Helical minibinder recognition of a DUF2938 protein

Target, a DUF2938 domain-containing protein from Cytophaga hutchinsonii: MFLHLNALKSNSMDIIKTVSASAGGTSLMSLFSYLISDSKHKNFREPEILGELIKRVLPDISKQQANISGWILHYGVGTVFTAVYDQIWEKTSVKPNIKSGAVLGALSGLVGIAVWRATIALHPKPPVKDYDAYYKHLLLAHIFFGIAAAGAYKKTTDIQGAQYEKNHNE

Starting binder, 70 residues: DVKKTIIEALEEMKQFAEDMIDELEKILEEAASSDDDSEDEEEKVFFALLFLPIFKNMRTLFRKLIKKLQ

Folding the sequences together gives this model.
Amino acid sequence: MFLHLNALKSNSMDIIKTVSASAGGTSLMSLFSYLISDSKHKNFREPEILGELIKRVLPDISKQQANISGWILHYGVGTVFTAVYDQIWEKTSVKPNIKSGAVLGALSGLVGIAVWRATIALHPKPPVKDYDAYYKHLLLAHIFFGIAAAGAYKKTTDIQGAQYEKNHNE
Amino acid sequence: DVKKTIIEALEEMKQFAEDMIDELEKILEEAASSDDDSEDEEEKVFFALLFLPIFKNMRTLFRKLIKKLQ
Repeated sequence: MFLHLNALKSNSMDIIKTVSASAGGTSLMSLFSYLISDSKHKNFREPEILGELIKRVLPDISKQQANISGWILHYGVGTVFTAVYDQIWEKTSVKPNIKSGAVLGALSGLVGIAVWRATIALHPKPPVKDYDAYYKHLLLAHIFFGIAAAGAYKKTTDIQGAQYEKNHNE
Repeated sequence: DVKKTIIEALEEMKQFAEDMIDELEKILEEAASSDDDSEDEEEKVFFALLFLPIFKNMRTLFRKLIKKLQ
């Protein structure tokens, strides 16, 4: 029974851990992206870029509505990444820690580069010559994302474990 | 300048959390005043109860960080 429960548990996504990991990861990534955008005098701010893309599809929304929609999509994409992280952390021997968070974050950064290249191909604006800097930004930002996501995921796991023990004392 | 940029990012993330809290609390208020027992209504209430603490914690964290930097 005890070992069976552990095996069966590995087949489902934990929504609370996944969303908490996204909240932590996306927030730290956003802070980094705002700092880099200011430092480089370029717009690398994901919620602003996403809000602009949403407004192009829905031109009648206000600037404020576009901004909140950009944030919703930004955290939503973060949740897609942490849903994958949840499956890896639950289904394999890999534990949520700084090392695995950084590695998963780096892999997510490569995916982010691919998605950005696809977005540019669909967007009518000309490419920026300084794309090497932006790709380095995407990689580093997602490494921070992965580390913070791992931290938030582990903290949520620990909280859930403590709550379970209080509720099921024998 | 760096400090101002950090505060700007934190204010925007705090505002996002506040907007999500407002929407989730509206769902709970409508459910409390409604006779609607549909599966859709129960699902909305379930998600609101699940996610509301997360967004409240985010708001608290961002508010505290902003205060420290000011």

The site is a largely nonpolar helical surface. On the binder's first helix, Ala9, Glu12, Met13 and Phe16 meet an aromatic patch formed by target Tyr34, Trp71 and Tyr75, while Thr5 and Glu8 make polar contacts at its edge. The second helix lies along a strip running from target Ile15 to Ser27. Below, target residues are identified as such, and all others are the binder's.

All structures and binding outcomes here are computational estimates, and none has been measured. Each variant is made from and compared with the current lead, initially the starting binder.

1. The substitutions are Glu12 to Val, Phe51 to Thr and Met58 to Leu. Glu12 hydrogen-bonds to target Tyr34 and Trp71, Phe51 covers target Ile15 and Val19, and Met58 meets target Ala23 and Tyr75. The variant ranks far worse and has no reliably predicted pose. Valine cannot make the glutamate's hydrogen bonds, which is one plausible cost among the three changes.

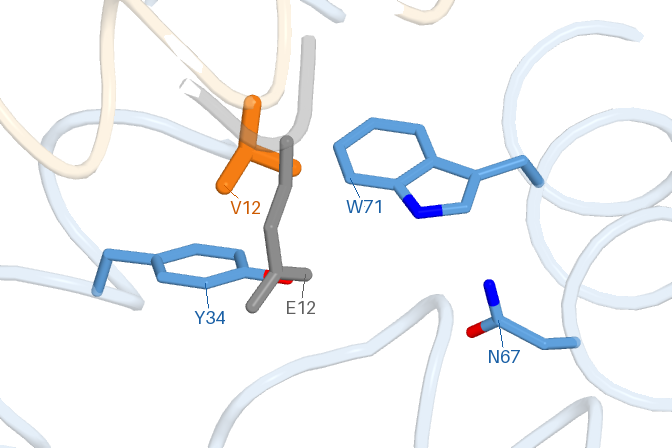
Binder Glu12 to Val beside target Tyr34, Asn67 and Trp71, with the old side chain gray, the new one orange and target residues blue. Here and below, any dashes link polar atoms that lie close in one sampled model; the text goes by what most predictions agree on, which may be fewer bonds.

2. This variant combines Val2 to Leu, Ala9 to Leu and Phe62 to Gln. Val2 grazes target Leu35, Ala9 sits against target Tyr34, and Phe62 rests on target Ser27. It is far inferior by the score, and its placement is uncertain. Leucine may be too large for the space that Ala9 occupies.

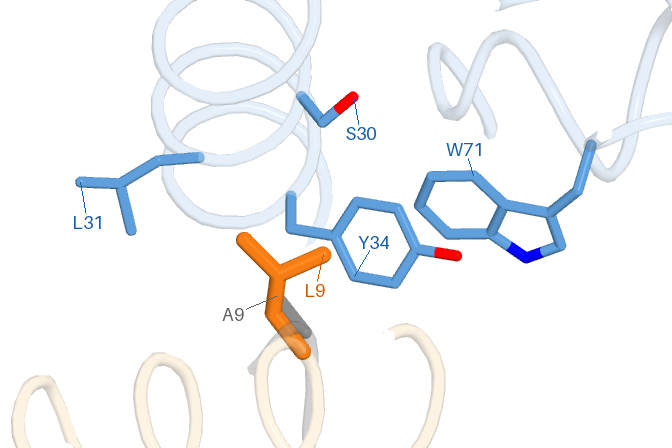
Binder Ala9 to Leu among target Ser30, Leu31, Tyr34 and Trp71.

3. Leu50 to Tyr and Phe62 to Ile alter second-helix residues that touch target Ile16 and Ser27, respectively. The pair is predicted to weaken binding greatly. No dependable complex emerges, but a bulky, polar-tipped ring at position 50 may suit the aliphatic surface less well than leucine.

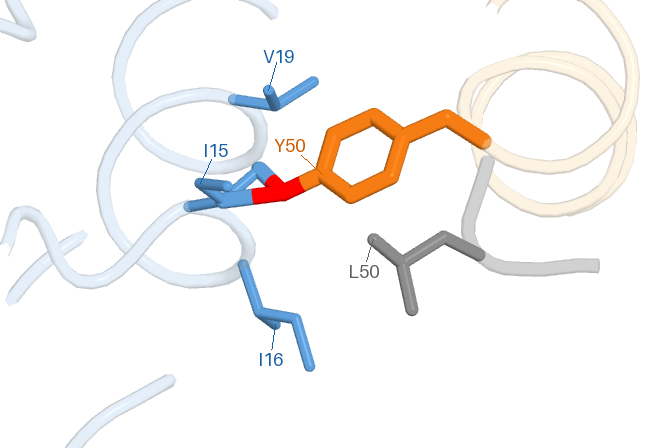
Binder Leu50 to Tyr near target Ile15, Ile16 and Val19.

4. Glu12 to Pro comes with Phe16 to Asn. Glu12 bonds to target Tyr34 and Trp71, and Phe16 nestles among target Trp71, Ile72 and Tyr75. The variant ranks far worse and cannot be placed with confidence. Proline tends to disrupt a helix and asparagine offers little nonpolar surface, so either could undermine contact with the aromatic patch.

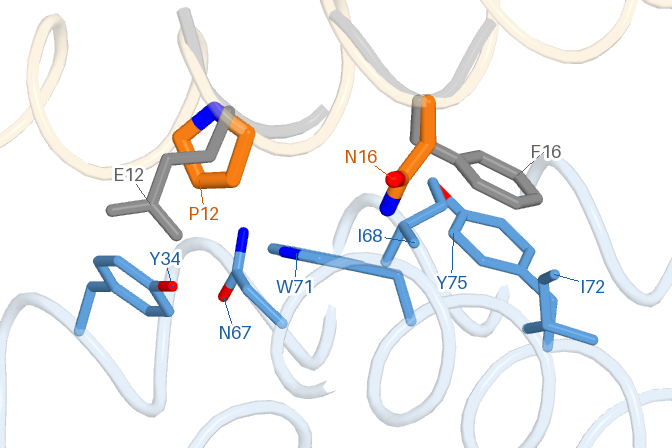
Binder Phe16 to Asn and Glu12 to Pro, laid onto the earlier design's pose, near target Tyr34, Trp71, Ile72 and Tyr75.

5. Glu8 to Lys changes the salt-bridge partner of target Arg45, and Phe16 to Tyr adds a hydroxyl to the ring touching target Trp71, Ile72 and Tyr75. The result is inferior by the score, with an uncertain pose. Putting a positive charge opposite arginine is a likely penalty, and the tyrosine's effect cannot be separated from it.

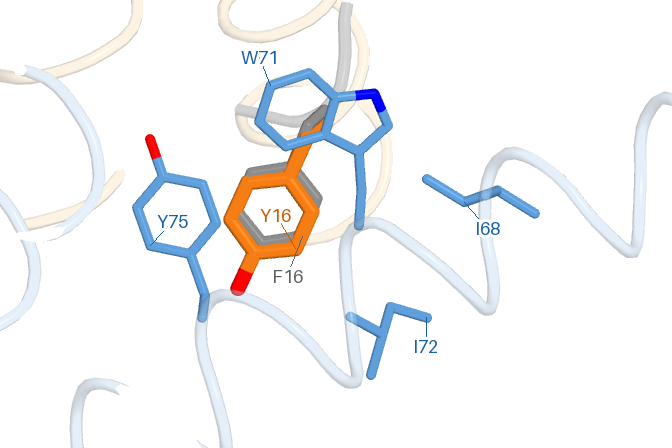
Binder Phe16 to Tyr beside target Ile68, Trp71, Ile72 and Tyr75.

6. Asp19 to Phe is paired with Glu43 to Ile. Asp19 only brushes target Ile68, and Glu43 has no consistent partner. The variant ranks far better and becomes the current lead, carrying both substitutions forward. Phe19 packs against target Ile68 and Ile72, and Phe46 gains contact with target Leu8, although Ile43 itself makes no steady contact. Covering two isoleucines with a ring in place of a carboxylate probably helps, but an indirect contribution from Ile43 is also possible.

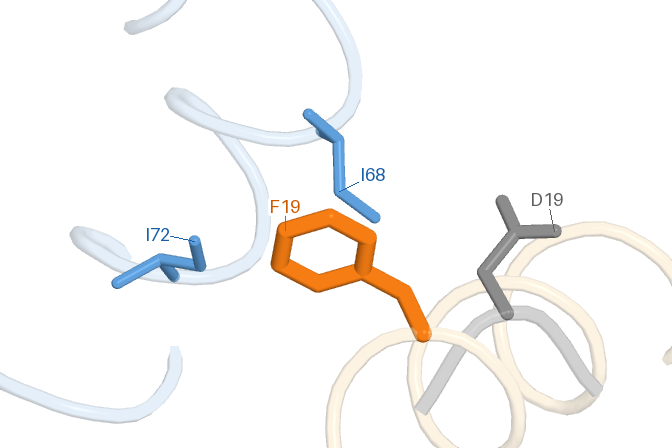
Binder Asp19 to Phe beside target Ile68 and Ile72.

7. Ala9 to Gly removes the methyl group against target Tyr34, while Phe19 to Ile replaces the ring on target Ile68 and Ile72. These substitutions are predicted to weaken binding. Gly9 scarcely reaches target Leu31 and Tyr34, and Ile19 retains only target Ile68. Met20 picks up target Ile72, but Glu12 loses target Trp71 and Phe16 loses target Ile68. The smaller residues seem to loosen packing along the first helix.

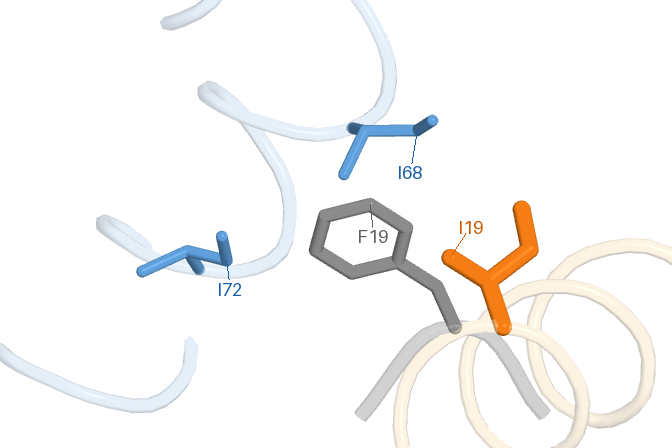
Binder Phe19 to Ile beside target Ile68 and Ile72.

8. The substitutions Ala9 to Phe and Phe46 to Ile affect both helices. Ala9 abuts target Tyr34, and Phe46 lies on target Leu5 and Leu8. By the score the variant is far inferior, and no trustworthy pose results. Crowding at position 9 and reduced coverage at position 46 are both reasonable explanations.

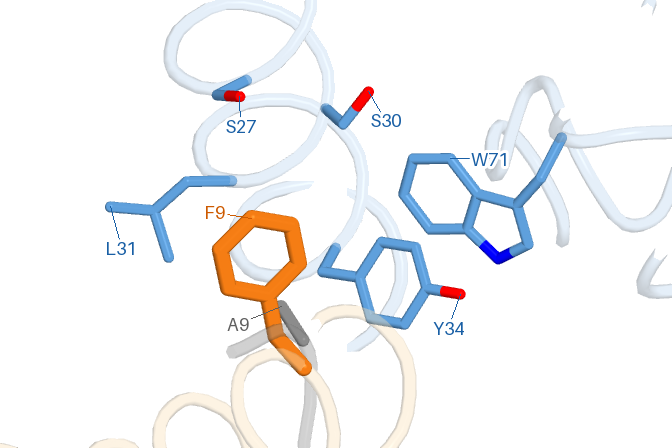
Binder Ala9 to Phe among target Ser27, Ser30, Leu31, Tyr34 and Trp71.

9. Glu12 to Lys, Met13 to Phe and Phe46 to Leu are made together. Glu12 bonds to target Tyr34 and Trp71 but lies near the like-charged target Glu48. Met13 touches target Ser27, Leu31 and Trp71, and Phe46 touches target Leu5 and Leu8. The variant ranks far worse, leaving its contacts unresolved. Lysine removes the like-charge pairing but cannot accept hydrogen bonds through its side chain, and the other changes may disturb packing.

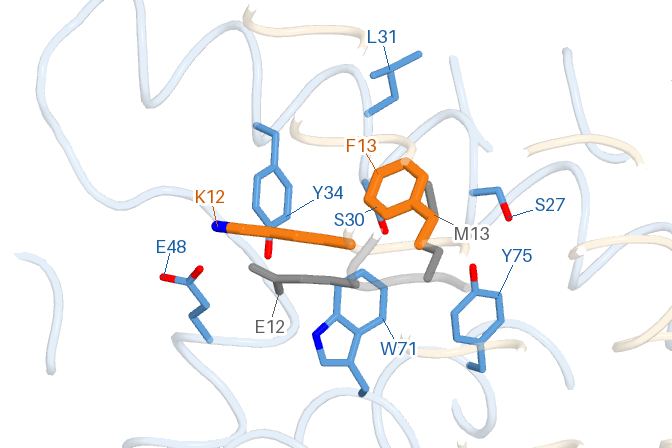
Binder Met13 to Phe and Glu12 to Lys near target Ser27, Leu31, Tyr34, Glu48 and Trp71.

10. Ala9 to Val accompanies Glu42 to Met. Ala9 contacts target Tyr34, while Glu42 hydrogen-bonds to target His4 and the backbone of target Met1. Binding is predicted to weaken greatly. Val9 touches target Ser30, Leu31, Tyr34 and Trp71, yet Glu8 loses its salt bridge and Leu10 loses target Leu31. Met42 has no steady partner. Valine may wedge the helix away from the surface, gaining local contacts at its neighbors' expense.

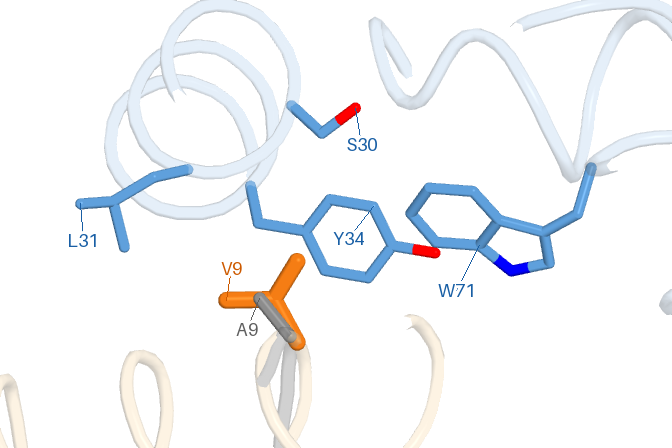
Binder Ala9 to Val among target Ser30, Leu31, Tyr34 and Trp71.

11. Phe19 to Glu and Phe62 to Met replace the rings lying on target Ile68 and Ile72 and on target Ser27, respectively. The variant is far inferior by the score and lacks a reliable pose. Returning a carboxylate to the isoleucine patch is the likely cause, since nonpolar neighbors cannot replace the water around a charge.

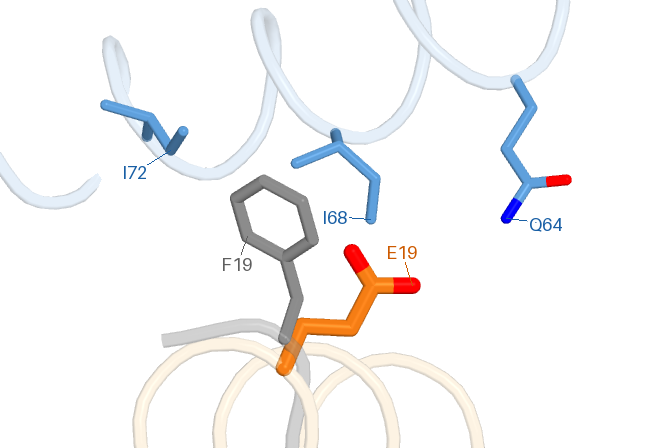
Binder Phe19 to Glu near target Gln64, Ile68 and Ile72.

12. This variant carries Val2 to Ile and Phe62 to Lys. Val2 lightly touches target Leu35, and Phe62 rests on target Ser27. It ranks about the same, and the current lead is retained. Ile2 remains peripheral, while Lys62 hydrogen-bonds to target Ser27. That polar contact may compensate for the lost ring.

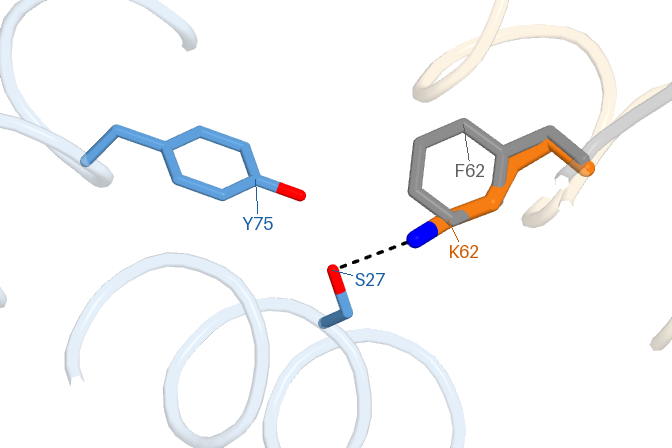
Binder Phe62 to Lys near target Ser27 and Tyr75.

13. Thr5 to Arg is combined with Phe19 to Tyr. Thr5 lies against target Tyr34 and Leu35 and hydrogen-bonds to target Asp38, and Phe19 covers target Ile68 and Ile72. The variant ranks far worse, with no dependable geometry. Arginine may be too long for threonine's niche despite the nearby acid, and a hydroxyl may be unwelcome beside the isoleucines.

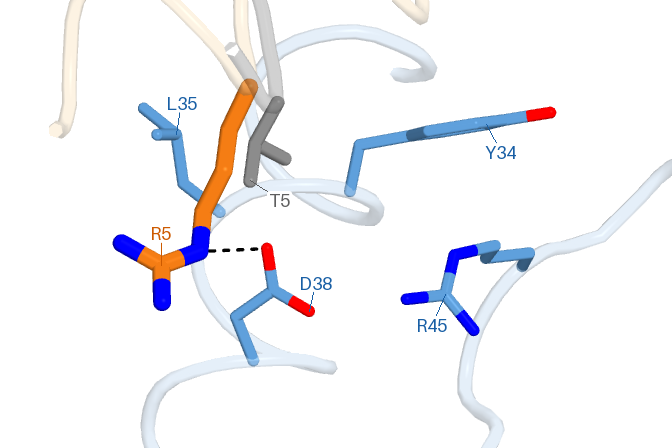
Binder Thr5 to Arg near target Tyr34, Leu35, Asp38 and Arg45.

14. Asp1 to Arg changes a terminal residue that grazes target Asp38, and Glu42 to Asp shortens the side chain bonded to target Met1 and His4. The pair is predicted to weaken binding. Arg1 still only grazes target Asp38, and Asp42 has no consistent contact. The shorter acid probably cannot reach glutamate's partners.

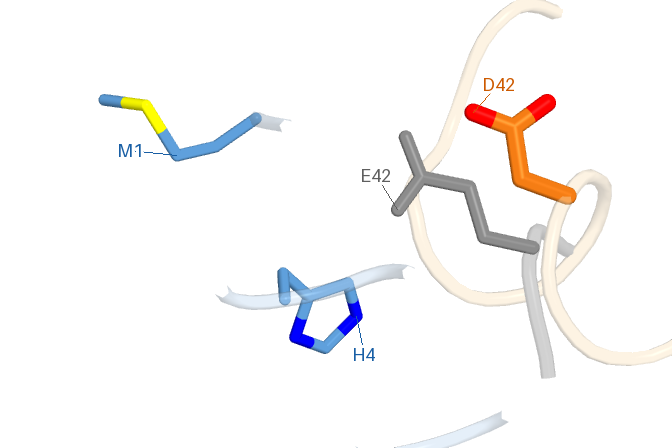
Binder Glu42 to Asp near target Met1 and His4.

15. The substitutions are Ala9 to Ser, Phe19 to Tyr and Glu42 to Ile. Ala9 meets target Tyr34, Phe19 meets target Ile68 and Ile72, and Glu42 bonds to target Met1 and His4. The variant is far inferior by the score. Ser9 contacts target Leu31 and Tyr34, Tyr19 keeps only target Ile68, and Ile42 finds no steady partner. Phe16 also loses target Ile68, and Phe46 loses target Leu8, suggesting a cost spread over both helices.

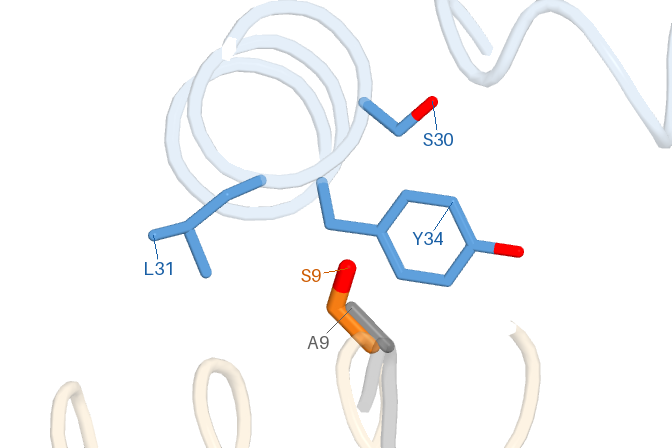
Binder Ala9 to Ser among target Ser30, Leu31 and Tyr34.

16. Phe16 to Tyr is paired with Met20 to Tyr. Phe16 contacts target Ile68, Trp71, Ile72 and Tyr75, whereas Met20 just reaches target Ile72. The variant ranks far worse, and its pose is unresolved. A further ring beside positions 16 and 19 might crowd the helix face, although no contacts are available to confirm this.

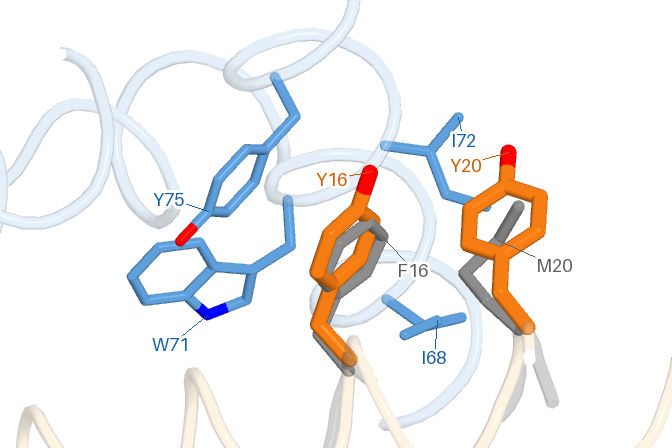
Binder Phe16 to Tyr and Met20 to Tyr beside target Ile68, Trp71, Ile72 and Tyr75.

17. Phe16 to Tyr is paired with Phe51 to Gln. Phe16 sits among target Ile68, Trp71, Ile72 and Tyr75, and Phe51 lies on target Val19. Superior by the score, this variant becomes the current lead with both substitutions. Tyr16 preserves the ring's contacts, and Gln51 only brushes target Val19. Elsewhere Phe46 gains target Ser12, Phe47 gains target Ile15, and Ile54 gains target Ile16. Removing bulk at position 51 may let the second helix settle closer. Tyr16 also appears in two inferior variants, so it may be merely tolerated.

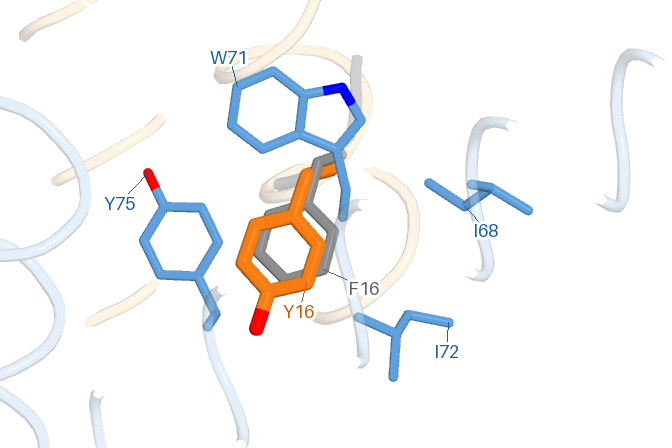
Binder Phe16 to Tyr among target Ile68, Trp71, Ile72 and Tyr75.

18. Leu10 to Phe, Glu12 to Asp and Gln51 to Leu are made together. Leu10 touches target Leu31, Glu12 bonds to target Tyr34 and Trp71 near target Glu48, and Gln51 brushes target Val19. The combination is predicted to strengthen binding, and all three are kept. Phe10 stays on target Leu31, and Leu51 packs against target Val19. Asp12 touches both aromatic rings, bonds only to target Tyr34, and is no longer close to target Glu48. Ile6 shifts from target Leu35 to target Leu31, a contact that Ala9 gains and Met13 loses. Reduced repulsion and better nonpolar packing may both contribute.

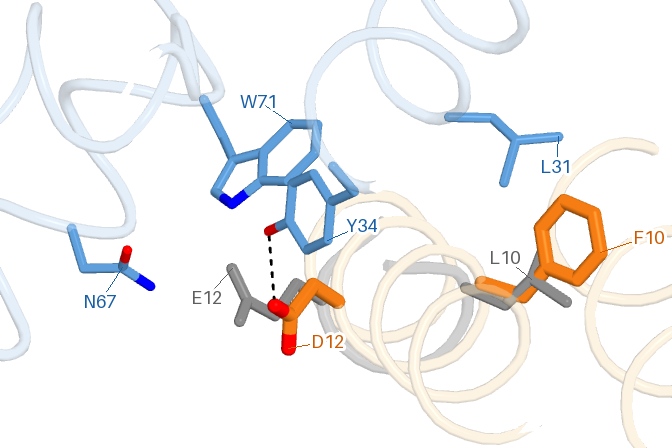
Binder Glu12 to Asp and Leu10 to Phe near target Leu31, Tyr34, Asn67 and Trp71.

The best design overall is variant 18, which ranks far better than the start and has a confidently predicted interface. Its net substitutions are Leu10 to Phe, Glu12 to Asp, Phe16 to Tyr, Asp19 to Phe, Glu43 to Ile and Phe51 to Leu.

Final binder: DVKKTIIEAFEDMKQYAEFMIDELEKILEEAASSDDDSEDEEIKVFFALLLLPIFKNMRTLFRKLIKKLQ

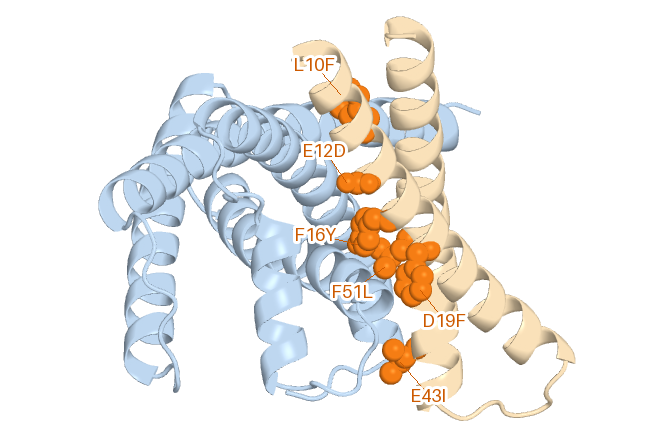
The whole final complex, with the target pale blue, the binder pale orange and the side chains that differ from the start as orange spheres.

Because every variant changes several residues, the preferences at single positions are inferences. On the first helix, the predictions favor alanine at 9 against target Leu31 and Tyr34, a carboxylate at 12 bonded to target Tyr34, an aromatic ring at 16 beside target Trp71 and Tyr75, and phenylalanine at 19 across target Ile68 and Ile72. Phe10 and Met13 add packing, while Thr5 and Glu8 pair with target Asp38 and Arg45.

On the second helix, they favor nonpolar side chains at 43, 46, 47, 50, 51, 54 and 58, covering the surface from target Leu5 to Ala23, with leucine in place of the ring at 51. Glutamate is preferred at 42, although in the final model it lies against target Leu5 and Glu39 supplies a hydrogen bond to the target backbone. Position 62 can accommodate phenylalanine or lysine.

The predictions disfavor enlarging or shrinking Ala9, placing positive charges at 5, 8 or 12, introducing proline into the first helix, putting polar groups at 19, adding tyrosine at 20 or 50, and giving up the rings at 16, 19 or 46.